# Fitting a minibinder to an acidic surface on CutA

How do you grip a surface crowded with carboxylates? Aspartate and glutamate are comfortable in water, so a binder that covers them must replace the interactions it takes away. That is the problem at this site on the divalent-cation tolerance protein CutA from Halobacteria, where acidic helices and loops surround a few nonpolar side chains.

The target sequence is: MSPIAVSIGVPDEDDARELSRTLVEERIAAGTRTTSGLSHYRWAGSVHERTYWTVTAFTTSDQLDLLYELVDGMHDDDLPGITYTEIDASEAYLDWIDDGTGRDGD

The starting minibinder, 78 residues long, is: GFDLARALRDPNFAQAFLVAVRAMRRLGRKFPTEEARRELEAIYLELVRTGDLKLIFGNIKQFRKKMKAKRRAAAARQ

Predicted starting complex, target first:
Amino acid sequence: MSPIAVSIGVPDEDDARELSRTLVEERIAAGTRTTSGLSHYRWAGSVHERTYWTVTAFTTSDQLDLLYELVDGMHDDDLPGITYTEIDASEAYLDWIDDGTGRDGD
Amino acid sequence: GFDLARALRDPNFAQAFLVAVRAMRRLGRKFPTEEARRELEAIYLELVRTGDLKLIFGNIKQFRKKMKAKRRAAAARQ
């Protein structure tokens, strides 16, 4: 399994806060960060402007399927904007991600 | 037929099952009506019957959208 950073776009601040907390509480991510910013996108023939919240989750690739399911259940859009990339970091930081994701030590 | 006890021996399924159950509990607290309780119970029973986590998270999504729409409609009448 690979260390990854997952980016999840959420159109509502309260939903983003809830998702951010839940991902960590459920051990789907070791940690999350939430930022907000201006978004432009094309839809129904027009370019729209909207404030969007981005939840960034630090996790491992084995958690992706469960992450998609949880986000689907917590997100209003039928196709939530979810992207991910493999990451590198210090050994200690990668260990922290590993320790904080998936099934704990039983 | 689907055997929940056997499926729960798989750590990955057990994690996802508990995530789904806790998601439904959070929604029950957020929408504390008898209608919502009955609908969430029906989703839970379907989870137990089928173990189809993709279906269940989809059902959770549709339930949440319905409840938010009802709340928005009630607010607009005020």
């Amino acid at each position: 399994m690979s260390p990854i950073a997952v980016s999840i776009g959420v159109p509502d601040e309260d939903d983003a806060r809830e998702l951010s907390r839940t991902l960590v509480e459920e051990r789907i991510a070791a940690g999350t960060r939430t930022t907000s910013g201006l978004s432009h996108y094309r839809w129904a023939g027009s370019v729209h402007e909207r404030t969007y919240w981005t939840v960034t989750a630090f996790t491992t690739s084995d958690q992706l399927d469960l992450l998609y399911e949880l986000v689907d259940g917590m997100h209003d859009d039928d196709l939530p904007g979810i992207t991910y990339t493999e990451i590198d970091a210090s050994e200690a930081y990668l260990d922290w991600i590993d320790d904080g994701t998936g099934r704990d030590g039983d | 037929g689907f055997d929940l006890a056997r499926a729960l021996r798989d750590p990955n399924f057990a994690q996802a099952f508990l995530v789904a159950v806790r998601a439904m509990r959070r929604l029950g607290r957020k929408f504390p009506t008898e209608e919502a309780r009955r609908e969430l119970e029906a989703i839970y029973l379907e989870l137990v019957r089928t173990g189809d986590l993709k279906l269940i998270f989809g059902n959770i999504k549709q339930f949440r959208k319905k409840m938010k729409a009802k709340r928005r409609a009630a607010a607009a009448r005020q």

All structures and binding effects here are inferred by computation, not observed in experiments. Each design is made from, and compared with, the best one so far, called the parent. Mutations always refer to the binder.

## 1. What does Lys65Arg do in helix 4?

It is predicted to be advantageous. Lys65 forms a salt bridge with target Asp78, in an acidic loop. Arginine keeps that bridge and adds a hydrogen bond to the backbone of target Asp76, which may explain the gain. The mutation is carried forward.

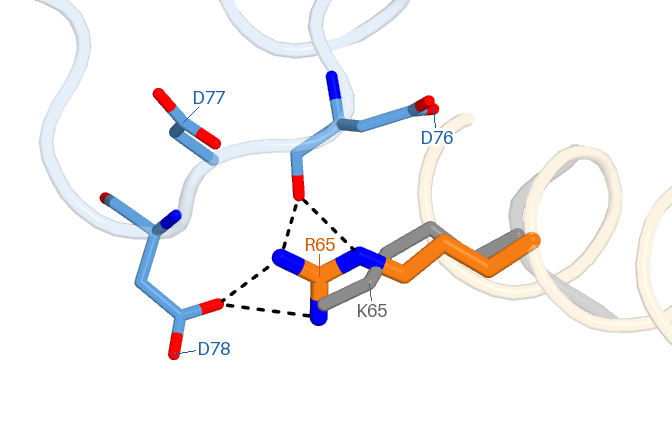
Lys65Arg beside target Asp76, Asp77 and Asp78, with the old side chain gray, the new one orange and target residues blue. Throughout, dashed lines are the polar contacts of just the one model drawn; the description keeps to bonds found in a majority of the models.

## 2. How does Ala5Arg/Arg6Ala/Gln15Arg fare?

This design outperforms the parent in silico and replaces it. Positions 5 and 6, in helix 1, make no lasting target contact before or after. In helix 2, Gln15 hydrogen-bonds to target Gln63 and rests on Leu66. Arg15 keeps the bond, leaves Leu66, donates hydrogen bonds to the target backbone at Glu26 and Arg27, and lies against Gly102 and Arg103. Arginine's reach and multiple donors plausibly help, although the three mutations are not tested separately.

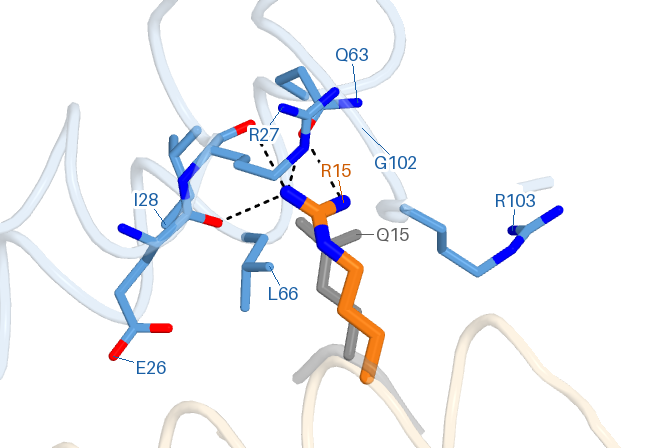
Gln15Arg among target Glu26, Arg27, Gln63, Leu66, Gly102 and Arg103.

## 3. What if Arg64Ile puts a hydrocarbon in helix 4?

The mutation is predicted to be severely damaging. Arg64 forms salt bridges with target Asp15, Glu18 and Asp76, and both touches target Met74 and hydrogen-bonds to its backbone. Isoleucine can supply none of those polar interactions, probably the reason no reliable complex emerges.

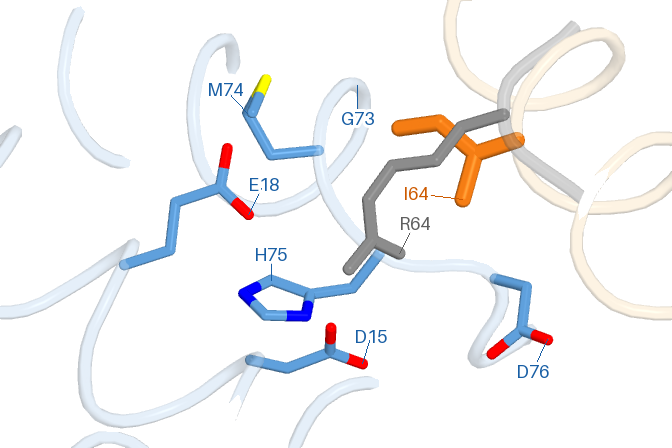
Arg64Ile near target Asp15, Glu18, Met74 and Asp76.

## 4. Where does Arg15Met/Arg65Tyr/Lys68Asp lead?

It is far inferior by the score, and its placement is uncertain. Methionine lacks the hydrogen-bond donors of Arg15, and tyrosine lacks the charge that pairs Arg65 with target Asp78. Lys68 bridges target Asp15 and Asp76, which would likely repel an aspartate. Any of these could contribute.

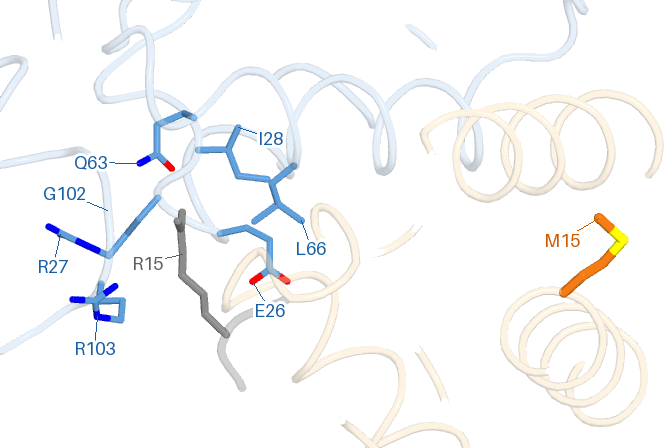
Arg15Met overlaid on the parent's pose, with target Glu26, Arg27 and Gln63.

## 5. What comes of Phe57Val/Lys61Tyr/Arg64Phe?

The design is predicted to bind much more weakly, with no dependable docking arrangement. In the parent's helix 4, Phe57 lies against target Glu69 and Leu70, while Lys61 pairs with target Asp72 and hydrogen-bonds to the backbone of Asp72, His75 and Asp77. Aromatic rings at 61 and 64 seem poor substitutes for charged donors, and valine offers less packing surface at 57.

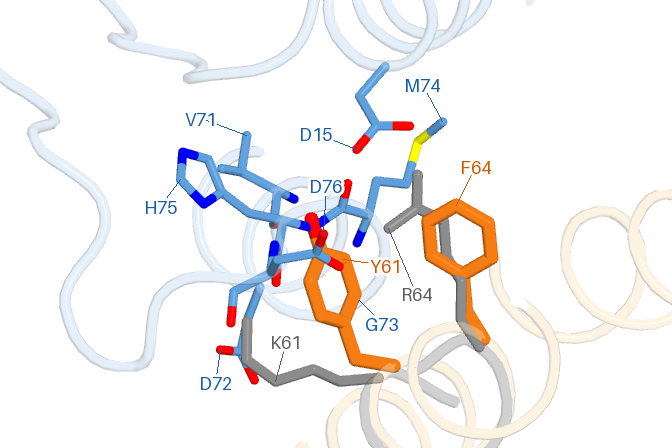
Lys61Tyr/Arg64Phe overlaid on the parent's pose, with target Asp15, Asp72, Met74 and Asp76.

## 6. How does helix 2 respond to Asn12His/Ala16Ile/Arg26Gln?

The design underperforms badly in silico and cannot be placed with confidence. In the parent, Asn12 hydrogen-bonds to target Arg103, Ala16 grazes target Leu66, and Arg26 forms a salt bridge with target Glu26. Glutamine gives up that charge pair and isoleucine may crowd the interface, but their shares in the loss are unknown.

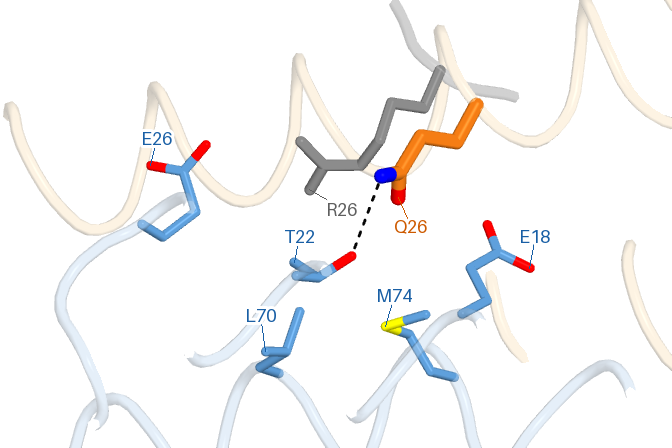
Arg26Gln near target Glu18, Thr22 and Glu26.

## 7. What is the effect of Arg15Gln/Arg22Asn/Phe57Ile?

Together they are predicted to be highly damaging, leaving no trustworthy pose. Position 15 reverts to its shorter starting residue, and position 57 loses its ring. Arg22, in helix 2, lies along target Glu26 and pairs with its charge, which neutral asparagine cannot do. Removing two positive charges probably reduces attraction to this acidic surface.

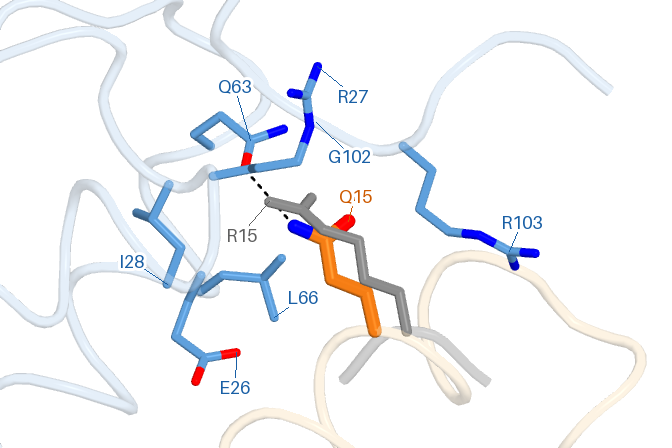
Arg15Gln among target Glu26, Arg27, Gln63 and Leu66.

## 8. What happens with Arg26Lys/Arg64Lys/Arg65Tyr?

Much weaker binding is predicted, and the geometry is unresolved. Lysine preserves the charge at 26 and 64, but may not span several partners as Arg64 does with target Asp15, Glu18 and Asp76. Tyrosine also forfeits the salt bridge to target Asp78, so the lysines cannot be singled out.

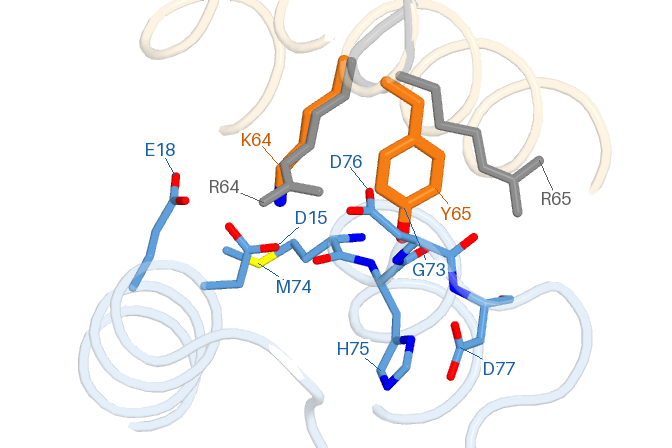
Arg64Lys/Arg65Tyr overlaid on the parent's pose, with target Asp15, Glu18, Met74 and Asp76.

## 9. What does Arg15Tyr do on its own?

By the score it is far inferior, and no convincing complex forms. Arg15 hydrogen-bonds to target Glu26, Arg27 and Gln63 at once. A single hydroxyl on a rigid ring probably cannot reproduce that network.

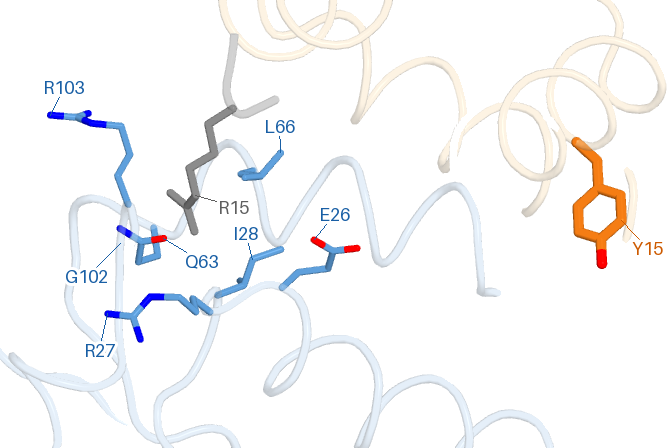
Arg15Tyr overlaid on the parent's pose, with target Glu26, Arg27, Gln63 and Arg103.

## 10. How much does Ile60Val matter?

It is predicted to be strongly damaging, with no settled pose. Ile60, in helix 4, sits against target Gly73. Glycine has no side chain to meet it halfway, so valine, one carbon smaller, may fall short. That lone contact does not readily explain so large a loss.

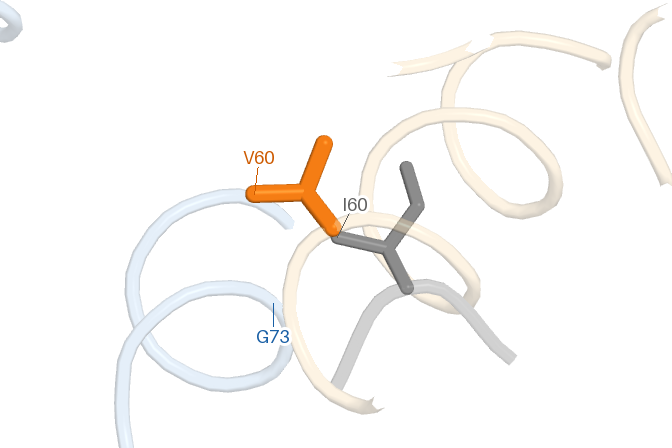
Ile60Val opposite target Gly73.

## 11. How does Arg15Trp compare with the parent?

It underperforms by a wide margin in silico and yields no reliable placement. Tryptophan could in principle cover target Gly102 and Arg103 as Arg15 does, but its side chain has one donor and no charge. Bulk alone appears insufficient here.

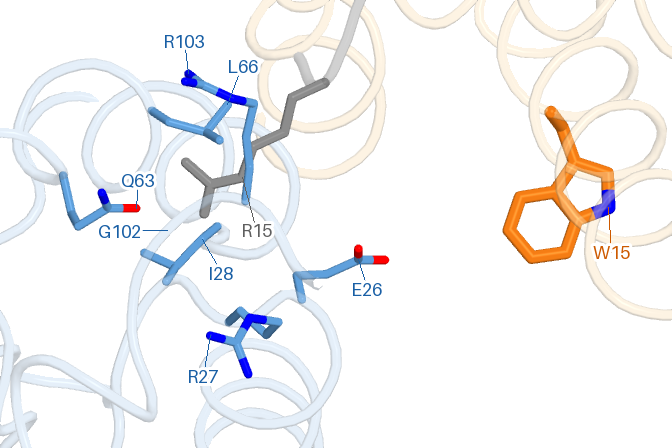
Arg15Trp overlaid on the parent's pose, with target Glu26, Gln63, Gly102 and Arg103.

## 12. What follows from Arg26Ile/Arg64Gln/Lys68Phe?

The binder is predicted to bind far more weakly, and it shifts on the target. All three positions lose their salt bridges. Ile26 now touches target Glu18 and Met74, Gln64 hydrogen-bonds to the target backbone at Asp72 and His75, and Phe68 rests on target His75 and Asp76. Binder Lys30 also parts from target Glu18, and Ile60 from target Gly73. The new contacts apparently cannot repay these losses.

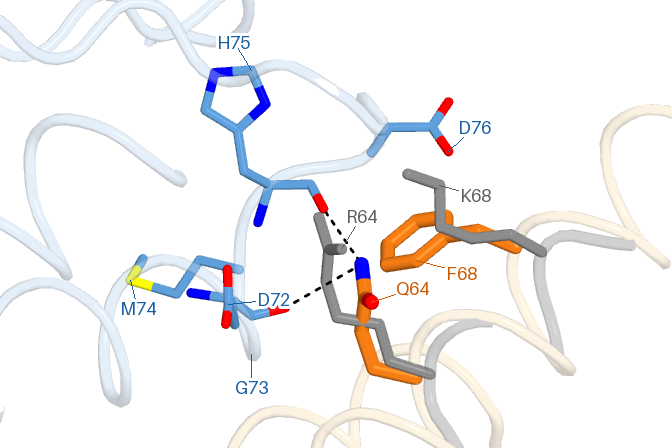
Arg64Gln/Lys68Phe near target Asp72, His75 and Asp76, with the parent overlaid on the new pose.

## 13. How does helix 4 take Lys54Asn/Phe57Ile/Arg65His?

The result is greatly inferior by the score. Position 54 only brushes target Glu69 either way. Ile57 stays on Glu69 but trades target Leu70 for Asp72, while His65 keeps the backbone bond to target Asp76 without the bridge to Asp78. Binder Ile60 and Lys61 both lose touch with target Gly73, suggesting a looser fit along that target helix.

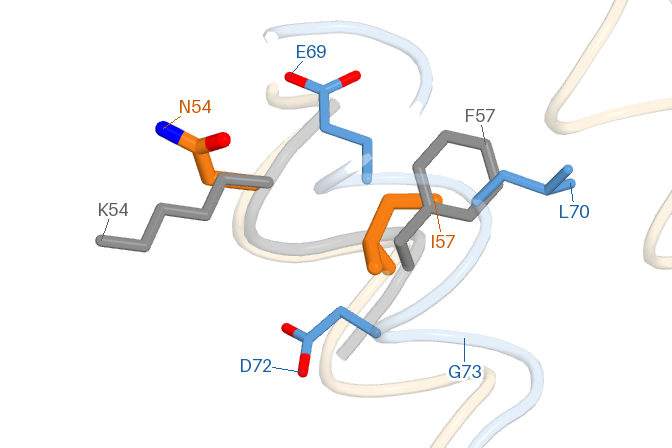
Lys54Asn/Phe57Ile beside target Glu69, Leu70, Asp72 and Gly73.

## 14. What about Val19Thr/Lys54Arg/Phe57Asn?

This combination is predicted to be very damaging. In helix 2, Thr19 retains valine's contacts with target Glu26 and Leu66 and adds a hydrogen bond to Glu26. Arg54 finds no steady partner, and Asn57 loses target Leu70. An extra charge and hydrogen bond may not offset the loss of nonpolar packing.

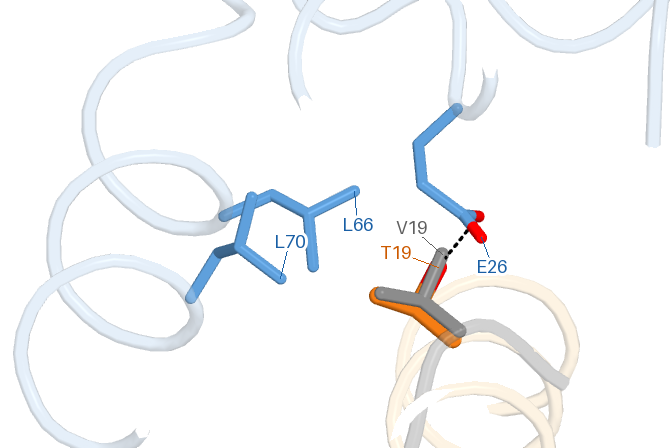
Val19Thr beside target Glu26, Leu66 and Leu70.

## 15. Where does Leu53Met/Arg65Lys leave the binder?

It is predicted to bind more tightly and becomes the parent. Met53, in helix 4, only skims target Glu69, as leucine does. Lys65 keeps arginine's packing and backbone bond with target Asp76 but lacks the bridge to Asp78, while binder Arg15 gains contact with target Leu66. These contacts do not clearly explain the improvement, and neither mutation can claim it alone.

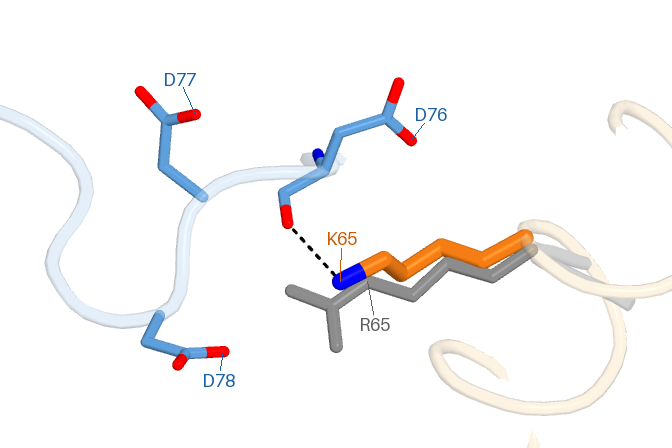
Arg65Lys beside target Asp76, Asp77 and Asp78.

## 16. What does Pro11Phe/Arg26Ile/Phe57Gly bring?

In silico it underperforms heavily, with no credible bound arrangement. The parent's Pro11, in helix 2, rests on target Arg103, Arg26 pairs with target Glu26, and Phe57 covers target Glu69, Leu70 and Gly73. Isoleucine removes the charge, while glycine removes the ring and may loosen helix 4. The bulky Phe11 could also contribute.

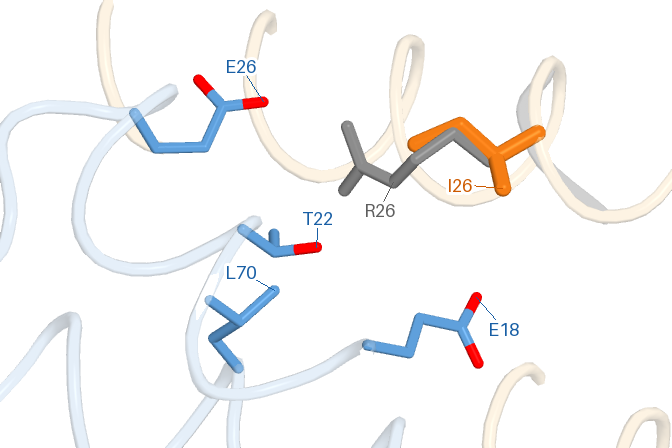
Arg26Ile overlaid on the parent's pose, with target Glu18, Thr22, Glu26 and Leu70.

## What does this target want?

Design 15 is the best overall, far superior to the start by the score, and its interface is confidently predicted. It carries Ala5Arg/Arg6Ala/Gln15Arg/Leu53Met, with position 65 back at lysine.

Its sequence is: GFDLRAALRDPNFARAFLVAVRAMRRLGRKFPTEEARRELEAIYLELVRTGDMKLIFGNIKQFRKKMKAKRRAAAARQ

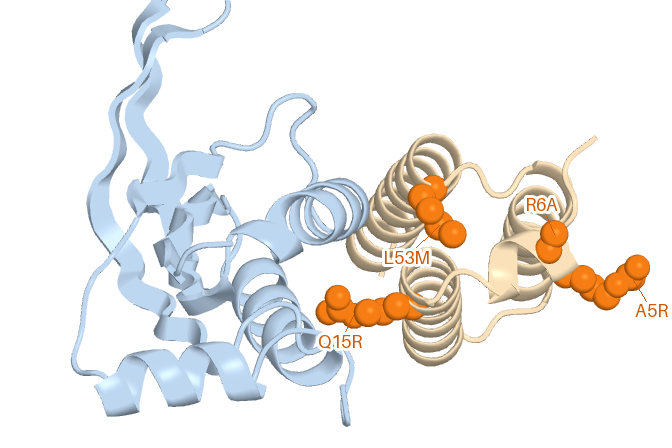
The final complex, with the target pale blue, the binder pale orange and side chains that differ from the start as orange spheres.

The predictions favor long, positive side chains on helices 2 and 4 that reach both carboxylates and backbone. The clearest cases are Arg15, bonding to target Glu26, Arg27 and Gln63, and Arg64, linking target Asp15, Met74 and Asp76. Binder Arg22, Arg26, Lys30, Lys61 and Lys68 supply further salt bridges, though none is tested alone. Position 65 can meet the acidic loop with either lysine or arginine.

Between these charges, the predictions favor nonpolar packing: Val19 on target Leu66, Phe57 on target Leu70, and Ile60 on target Gly73. They disfavor aromatic rings at 15, isoleucine at 64, shortening Ile60 to valine, and combinations that strip away paired positive charges or the Phe57 ring.